Interviewer: A cysteine sits on a helix at this site, next to a strand. What protein are we looking at?

Designer: Small ribosomal subunit protein uS8 from Candidatus Jorgensenbacteria, with a nanobody as the binder. Every structure and outcome here is computed, and none comes from an assay.

Interviewer: The target sequence is: MYLNFLTKIKNARAAGRKTLRTGYGRMELAIAEELCQAGFLDKIELKGKPLKKELEIFLKGKRQIRGFKFFSKPSVKNYCGYRKLPSIKSGYGLLILSTSKGIKNGEMAKKEKVGGQLLFGVW

The starting nanobody, numbered sequentially rather than by an antibody scheme, is: DVQLVESGGGLVHPGGSLRLSCAASGRTSSLRYMGWFRQAPGKDREFVAAISSNGYLLYYADSVQGRFTISRDNDKNSVYLQMNSLKPEDTAVYYCAAFRGFDPDYGYFTDAYWGRGTQVTVSS

The two are predicted to dock like this:
Amino acid sequence: MYLNFLTKIKNARAAGRKTLRTGYGRMELAIAEELCQAGFLDKIELKGKPLKKELEIFLKGKRQIRGFKFFSKPSVKNYCGYRKLPSIKSGYGLLILSTSKGIKNGEMAKKEKVGGQLLFGVW
Amino acid sequence: DVQLVESGGGLVHPGGSLRLSCAASGRTSSLRYMGWFRQAPGKDREFVAAISSNGYLLYYADSVQGRFTISRDNDKNSVYLQMNSLKPEDTAVYYCAAFRGFDPDYGYFTDAYWGRGTQVTVSS
């Protein structure tokens, strides 16, 4: 579940760890790639065999992670059209959503004119 | 339509280092991954390392993990393999490869283009 994944990242950075090893998930990988592109993470290594794949996430990106805002829970889905996508911390932060074209940040979703399920903001 | 040119191979003693380079040219916009495979005499070609076009996802074979580092320079459409702590079993022809797809669930690459290869020999 992506919420547990984000909590692991938050806790590992708070503990001063250089890397986090966690189980592979397609959604988690897509989220981690967006975080890398935004500068919150450094890079990702895919490790292990097909049945025991893991991600090793290099946590020290150029930006610190100061907080998260969660929009959707397992029991409550929060959908939004691309024209009404919320801003995170007045544009300082990054919005992540699940779209028909995959996991996207808010800027790219708006550019591609695709809305979706709001997942979280990070700053 | 895609050409891959390897360089940097050679002879090196055990424990030594080499850096392989691969430049891509032609219709590269659909390529999502670049990487390296190798083939020792009498053996099948095996995966060594790959990197995504955005540079953020890296994948290594178990046999080279911790010794080899893949990187890329998107301005030059080039990928590099830094090979440290070389062993005699690393002796092979190293092929640059470029791919349109990779399925992390199954661990395989699709729609490959291949270079001609560069020889790496590790011996006393």

How do they meet?

Designer: The binder's CDR2 pairs backbone to backbone with the target strand at Ile44 and Leu46, while CDR3 reaches the target's Tyr24, Arg26 and Lys53.

Interviewer: In CDR3, Tyr106 only grazes the target's Lys53. Would I regret ordering Y106H?

Designer: Not really; predicted binding is about unchanged. Histidine grazes the same lysine, so Tyr106 stays.

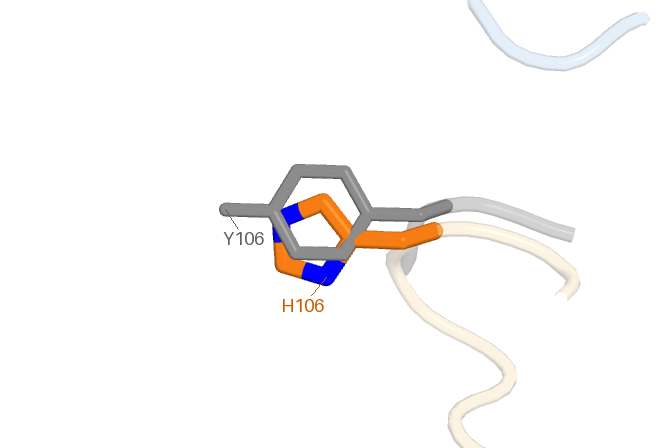
Y106H, with no target residue near enough to draw; close-ups show old side chains gray, new ones orange and target residues blue. In every panel, a dashed line is a polar contact in that particular model; some don't hold up in repeat predictions, and the text doesn't count them.

Interviewer: Tyr56 in CDR2 rests against the target's Cys36 and Gln37 and shares a backbone hydrogen bond with Ile44. What's the outcome of Y56P?

Designer: A large predicted reduction, with no reliable placement on the target. Proline lacks a backbone NH and restricts the chain, which probably spoils the strand pairing.

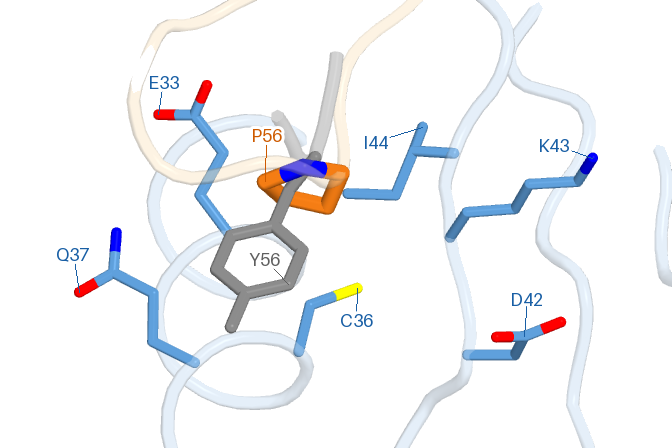
Y56P beside target Cys36, Gln37 and Ile44.

Interviewer: The binder's Tyr33, in CDR1, makes no lasting target contact. Does Y33F undermine the best design so far?

Designer: No, it builds on it in the prediction, and we keep it. Phenylalanine makes no steady contact either, though the binder's Gln65 gains a hydrogen bond to the target's Lys47. Any benefit seems indirect.

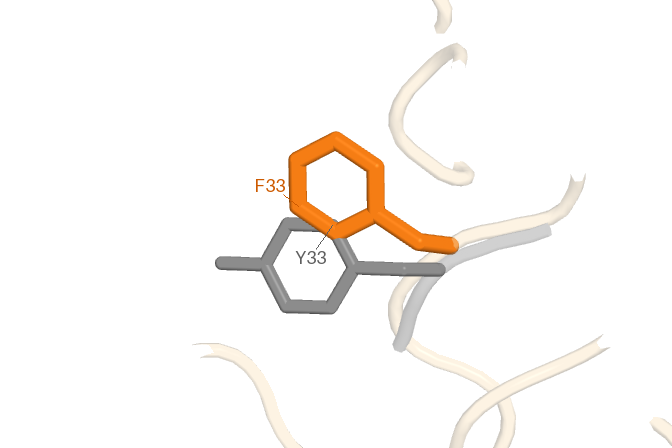
Y33F, with no target residue near enough to draw.

Interviewer: Leu58 lies against the target's Lys43 and pairs with the backbone of Ile44 and Leu46. Would I regret L58R?

Designer: Probably; predicted binding gets worse. The pairing survives, but Gln65 loses its bond to Lys47. Arginine trades nonpolar contact for a positive charge beside Lys43, likely a poor exchange.

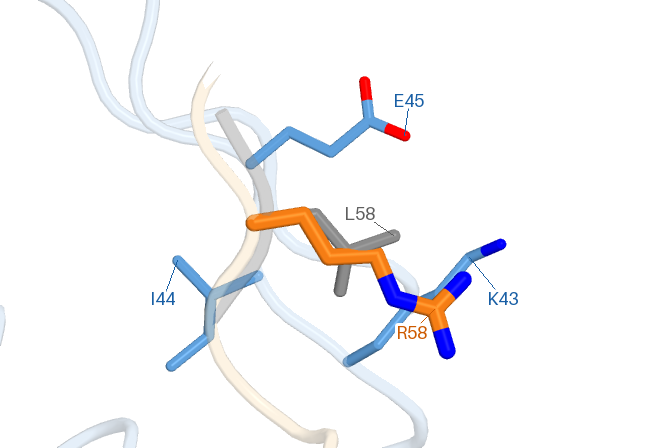
L58R beside target Lys43, Ile44 and Glu45.

Interviewer: Pro104 in CDR3 touches the target's Tyr24 and Leu29, and its backbone bonds to Lys53. Tyr56 still covers Cys36 and Gln37. What comes of Y56V/P104V?

Designer: A reduction in modelled binding. Val56 touches the target's Glu33 and Cys36, Val104 loses Leu29, and the binder's Asp103 loses its salt bridge to Arg26. This candidate alone can't show which change is responsible.

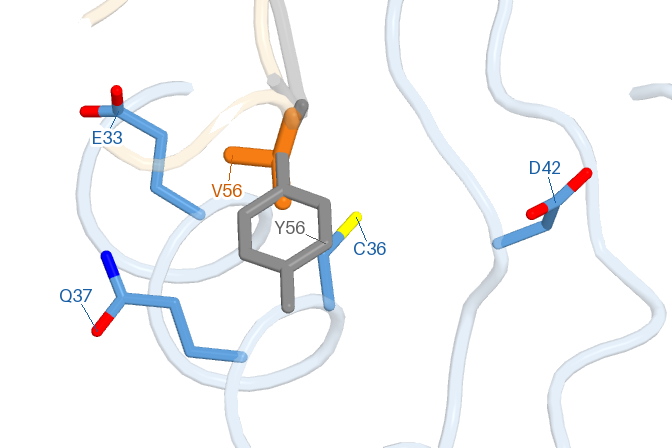
Y56V, from Y56V/P104V, beside target Glu33, Cys36 and Gln37.

Interviewer: Gly107 in CDR3 has no steady partner. Does G107E undercut what we have?

Designer: No, predicted binding improves, making this the best design so far. Glu107 lies against the target's Pro50 and forms a salt bridge with Lys53, so an acid plausibly suits this lysine-rich loop. The binder's Asn54 and Leu57 also gain the target's Glu33, and Leu58 gains Glu45. Meanwhile Pro104 lets go of Leu29 and Lys53, and Gln65 loses its Lys47 bond.

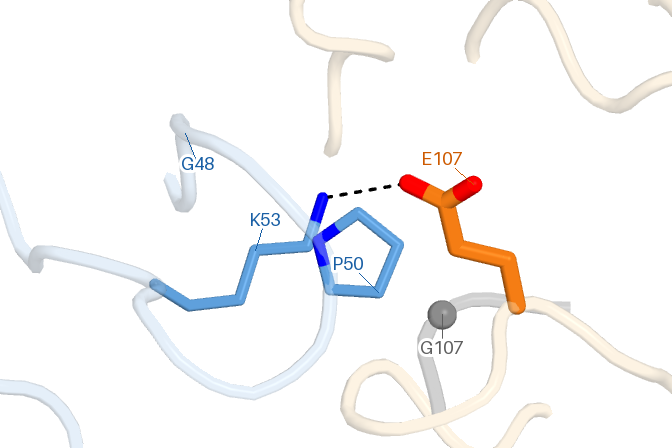
G107E beside target Gly48, Pro50 and Lys53.

Interviewer: Back to Tyr56, on Cys36 and Gln37. Would I regret Y56W?

Designer: Probably; predicted binding gets much worse. Tryptophan keeps those contacts and the backbone bond, but Asn54 and Leu57 lose Glu33. The larger ring may nudge CDR2 away from the helix.

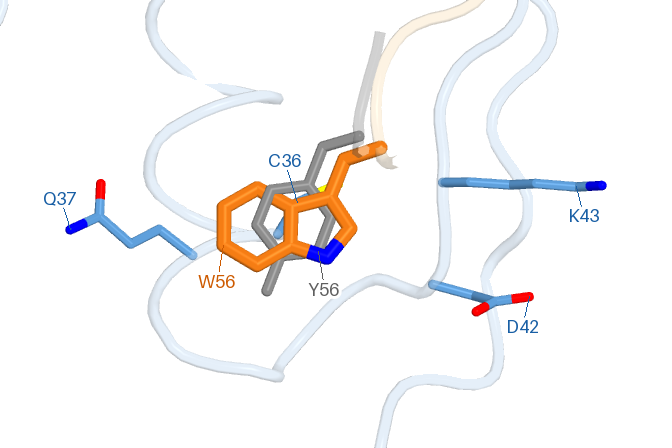
Y56W beside target Cys36, Gln37 and Lys43.

Interviewer: Phe102 in CDR3 has no steady target contact at this stage. What's the outcome of F102I?

Designer: A large computed reduction. Isoleucine has no steady contact either. Gln65 regains Lys47, but Leu57 loses Glu33, Leu58 loses Glu45, and the binder's Tyr60 loses a backbone bond to Leu46. Perhaps the ring supports the binding surface from within.

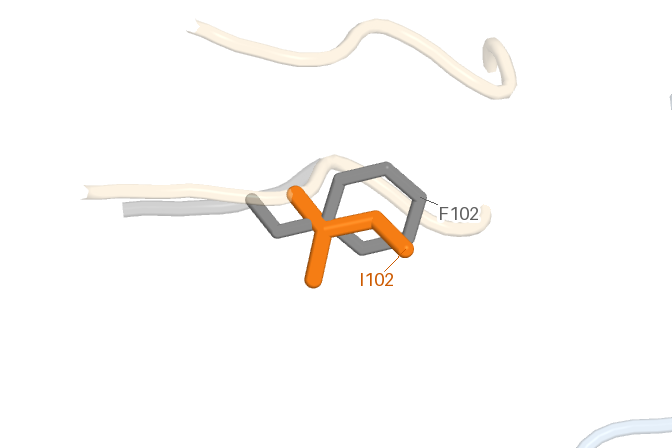
F102I, with no target residue near enough to draw.

Interviewer: Leu58 now spans the target's Lys43 and Glu45. Does L58N undermine the design?

Designer: Yes, badly, by the prediction. The backbone bonds remain, but both side-chain contacts go, as do those of Asn54 and Leu57 with Glu33. Taken with arginine, this suggests the position needs a nonpolar group against the stems of those charged residues.

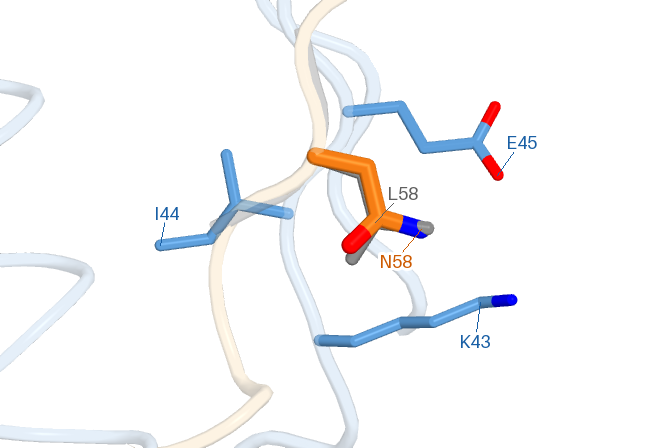
L58N beside target Lys43, Ile44 and Glu45.

Interviewer: Its neighbor Leu57 touches the target's Glu33 and Ile44. Would I regret L57A?

Designer: Probably; modelled binding gets worse. Alanine keeps Glu33 but no longer reaches Ile44, and Asn54 loses its hydrogen bond. Leucine likely fills the space between helix and strand.

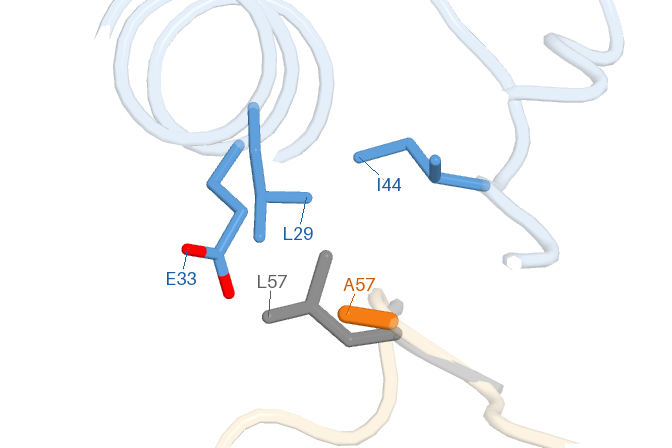
L57A beside target Leu29, Glu33 and Ile44.

Interviewer: With Leu57 on those same partners, and Pro104 now on the target's Tyr24 and Leu46, what comes of L57D/P104R?

Designer: A large predicted reduction, and no trustworthy complex emerges. Aspartate would put an acid by Glu33 and the nonpolar Ile44, and arginine a charge in a greasy patch. Either could be responsible.

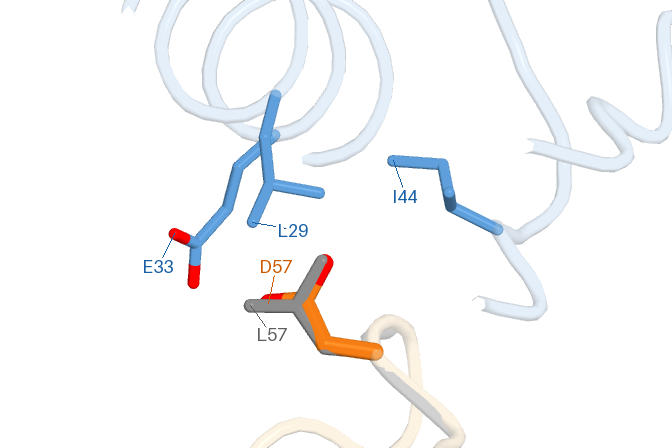
L57D, from L57D/P104R, laid onto the earlier design's pose beside target Leu29, Glu33 and Ile44.

Interviewer: Y56V/P104L replaces the tyrosine on Cys36 and Gln37 and the proline on Tyr24 and Leu46. Does it undermine the best design so far?

Designer: Yes, predicted binding falls sharply. Val56 touches Glu33 and Cys36. Leu104 touches Leu29 and Leu46 and bonds through its backbone to Lys53, but leaves Tyr24. Leu57 swaps Glu33 for Leu46, Asn54 loses Glu33, and Leu58 loses Glu45. The interface seems to shift, though I can't assign that to one change.

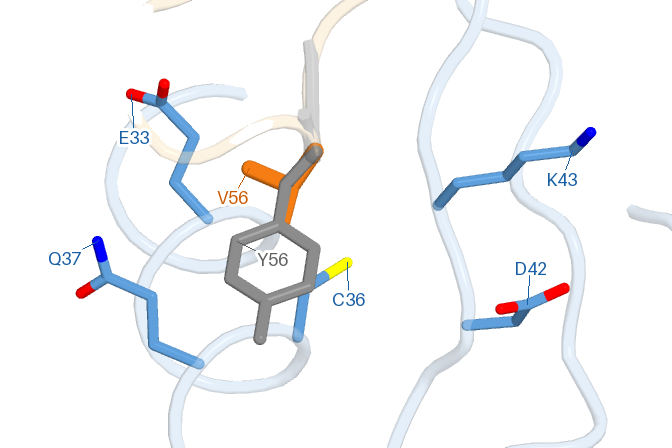
Y56V, from Y56V/P104L, beside target Glu33, Cys36 and Gln37.

Interviewer: Neither Thr28 in CDR1 nor Phe109 in CDR3 steadily touches the target. Would I regret T28I/F109P?

Designer: No, predicted binding improves, and both carry forward. Neither new residue makes steady contact, and Asn54 and Leu57 even lose Glu33. The contacts don't explain the gain, and they caution against blaming earlier setbacks on Glu33 alone.

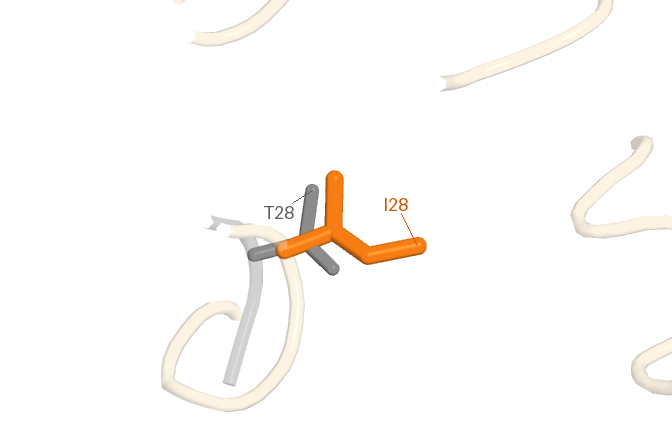
T28I, from T28I/F109P, with no target residue near enough to draw.

Interviewer: Tyr56 still sits on Cys36 and Gln37. What's the outcome of Y56V by itself?

Designer: No meaningful predicted shift, so tyrosine stays. Valine keeps Cys36 and the Ile44 backbone bond, and Leu57 regains Glu33. That points toward replacing Pro104 as the trouble in both Y56V pairs, although their backgrounds differ.

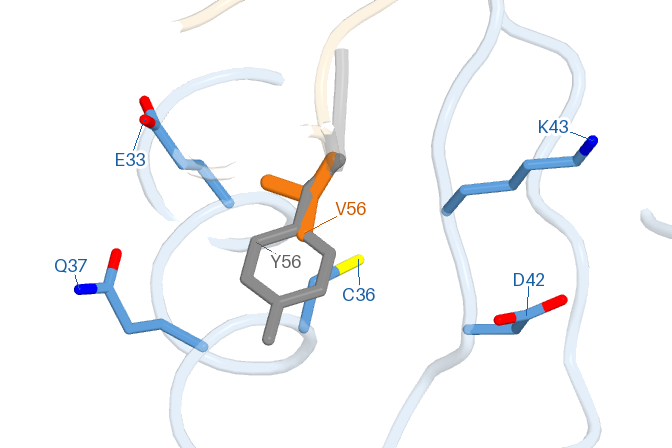
Y56V beside target Glu33, Cys36 and Ile44.

Interviewer: Ser52 and Gly55 in CDR2 both lack steady target contacts. Does S52T/G55R undermine what works?

Designer: No, it builds on it in the prediction, and both are kept. Neither new side chain steadily touches the target, but Asn54 and Leu57 return to Glu33. The pair may settle the loop; their contributions can't be separated.

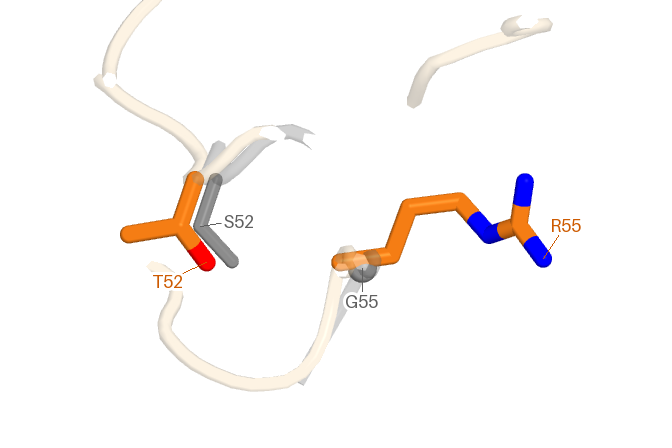
S52T/G55R, with no target residue near enough to draw.

Interviewer: Which design comes out best overall?

Designer: That candidate, which combines T28I/Y33F/S52T/G55R/G107E/F109P. It is predicted to bind far better than the start, with a confidently modelled interface.

Its sequence is: DVQLVESGGGLVHPGGSLRLSCAASGRISSLRFMGWFRQAPGKDREFVAAITSNRYLLYYADSVQGRFTISRDNDKNSVYLQMNSLKPEDTAVYYCAAFRGFDPDYEYPTDAYWGRGTQVTVSS

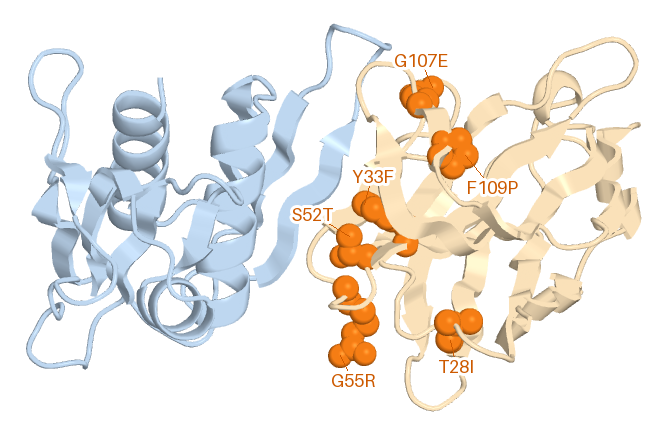
The final complex, target pale blue and binder pale orange, with side chains that differ from the start as orange spheres.

Interviewer: So what does this target want from a binder?

Designer: The predictions favor backbone pairing with the target's Ile44 and Leu46 through binder positions 56, 58 and 60. They favor leucine at 57, against Leu29, Glu33 and Ile44, and at 58, across Lys43 and Glu45. Tyrosine or valine suits 56, over Cys36. In CDR3, they favor an acid at 107 facing Lys53, phenylalanine at 102, and probably proline at 104, against Tyr24 and Leu46.

Around that core, the final model has the binder's Arg32 and Asn54 engaging the target's Glu33, Asp62 pairing with Lys49, and Asp105 and Tyr106 meeting Leu51.

The predictions argue against proline or tryptophan at 56, shrinking Leu57, arginine or asparagine at 58, and introducing charges at 57 and 104 together.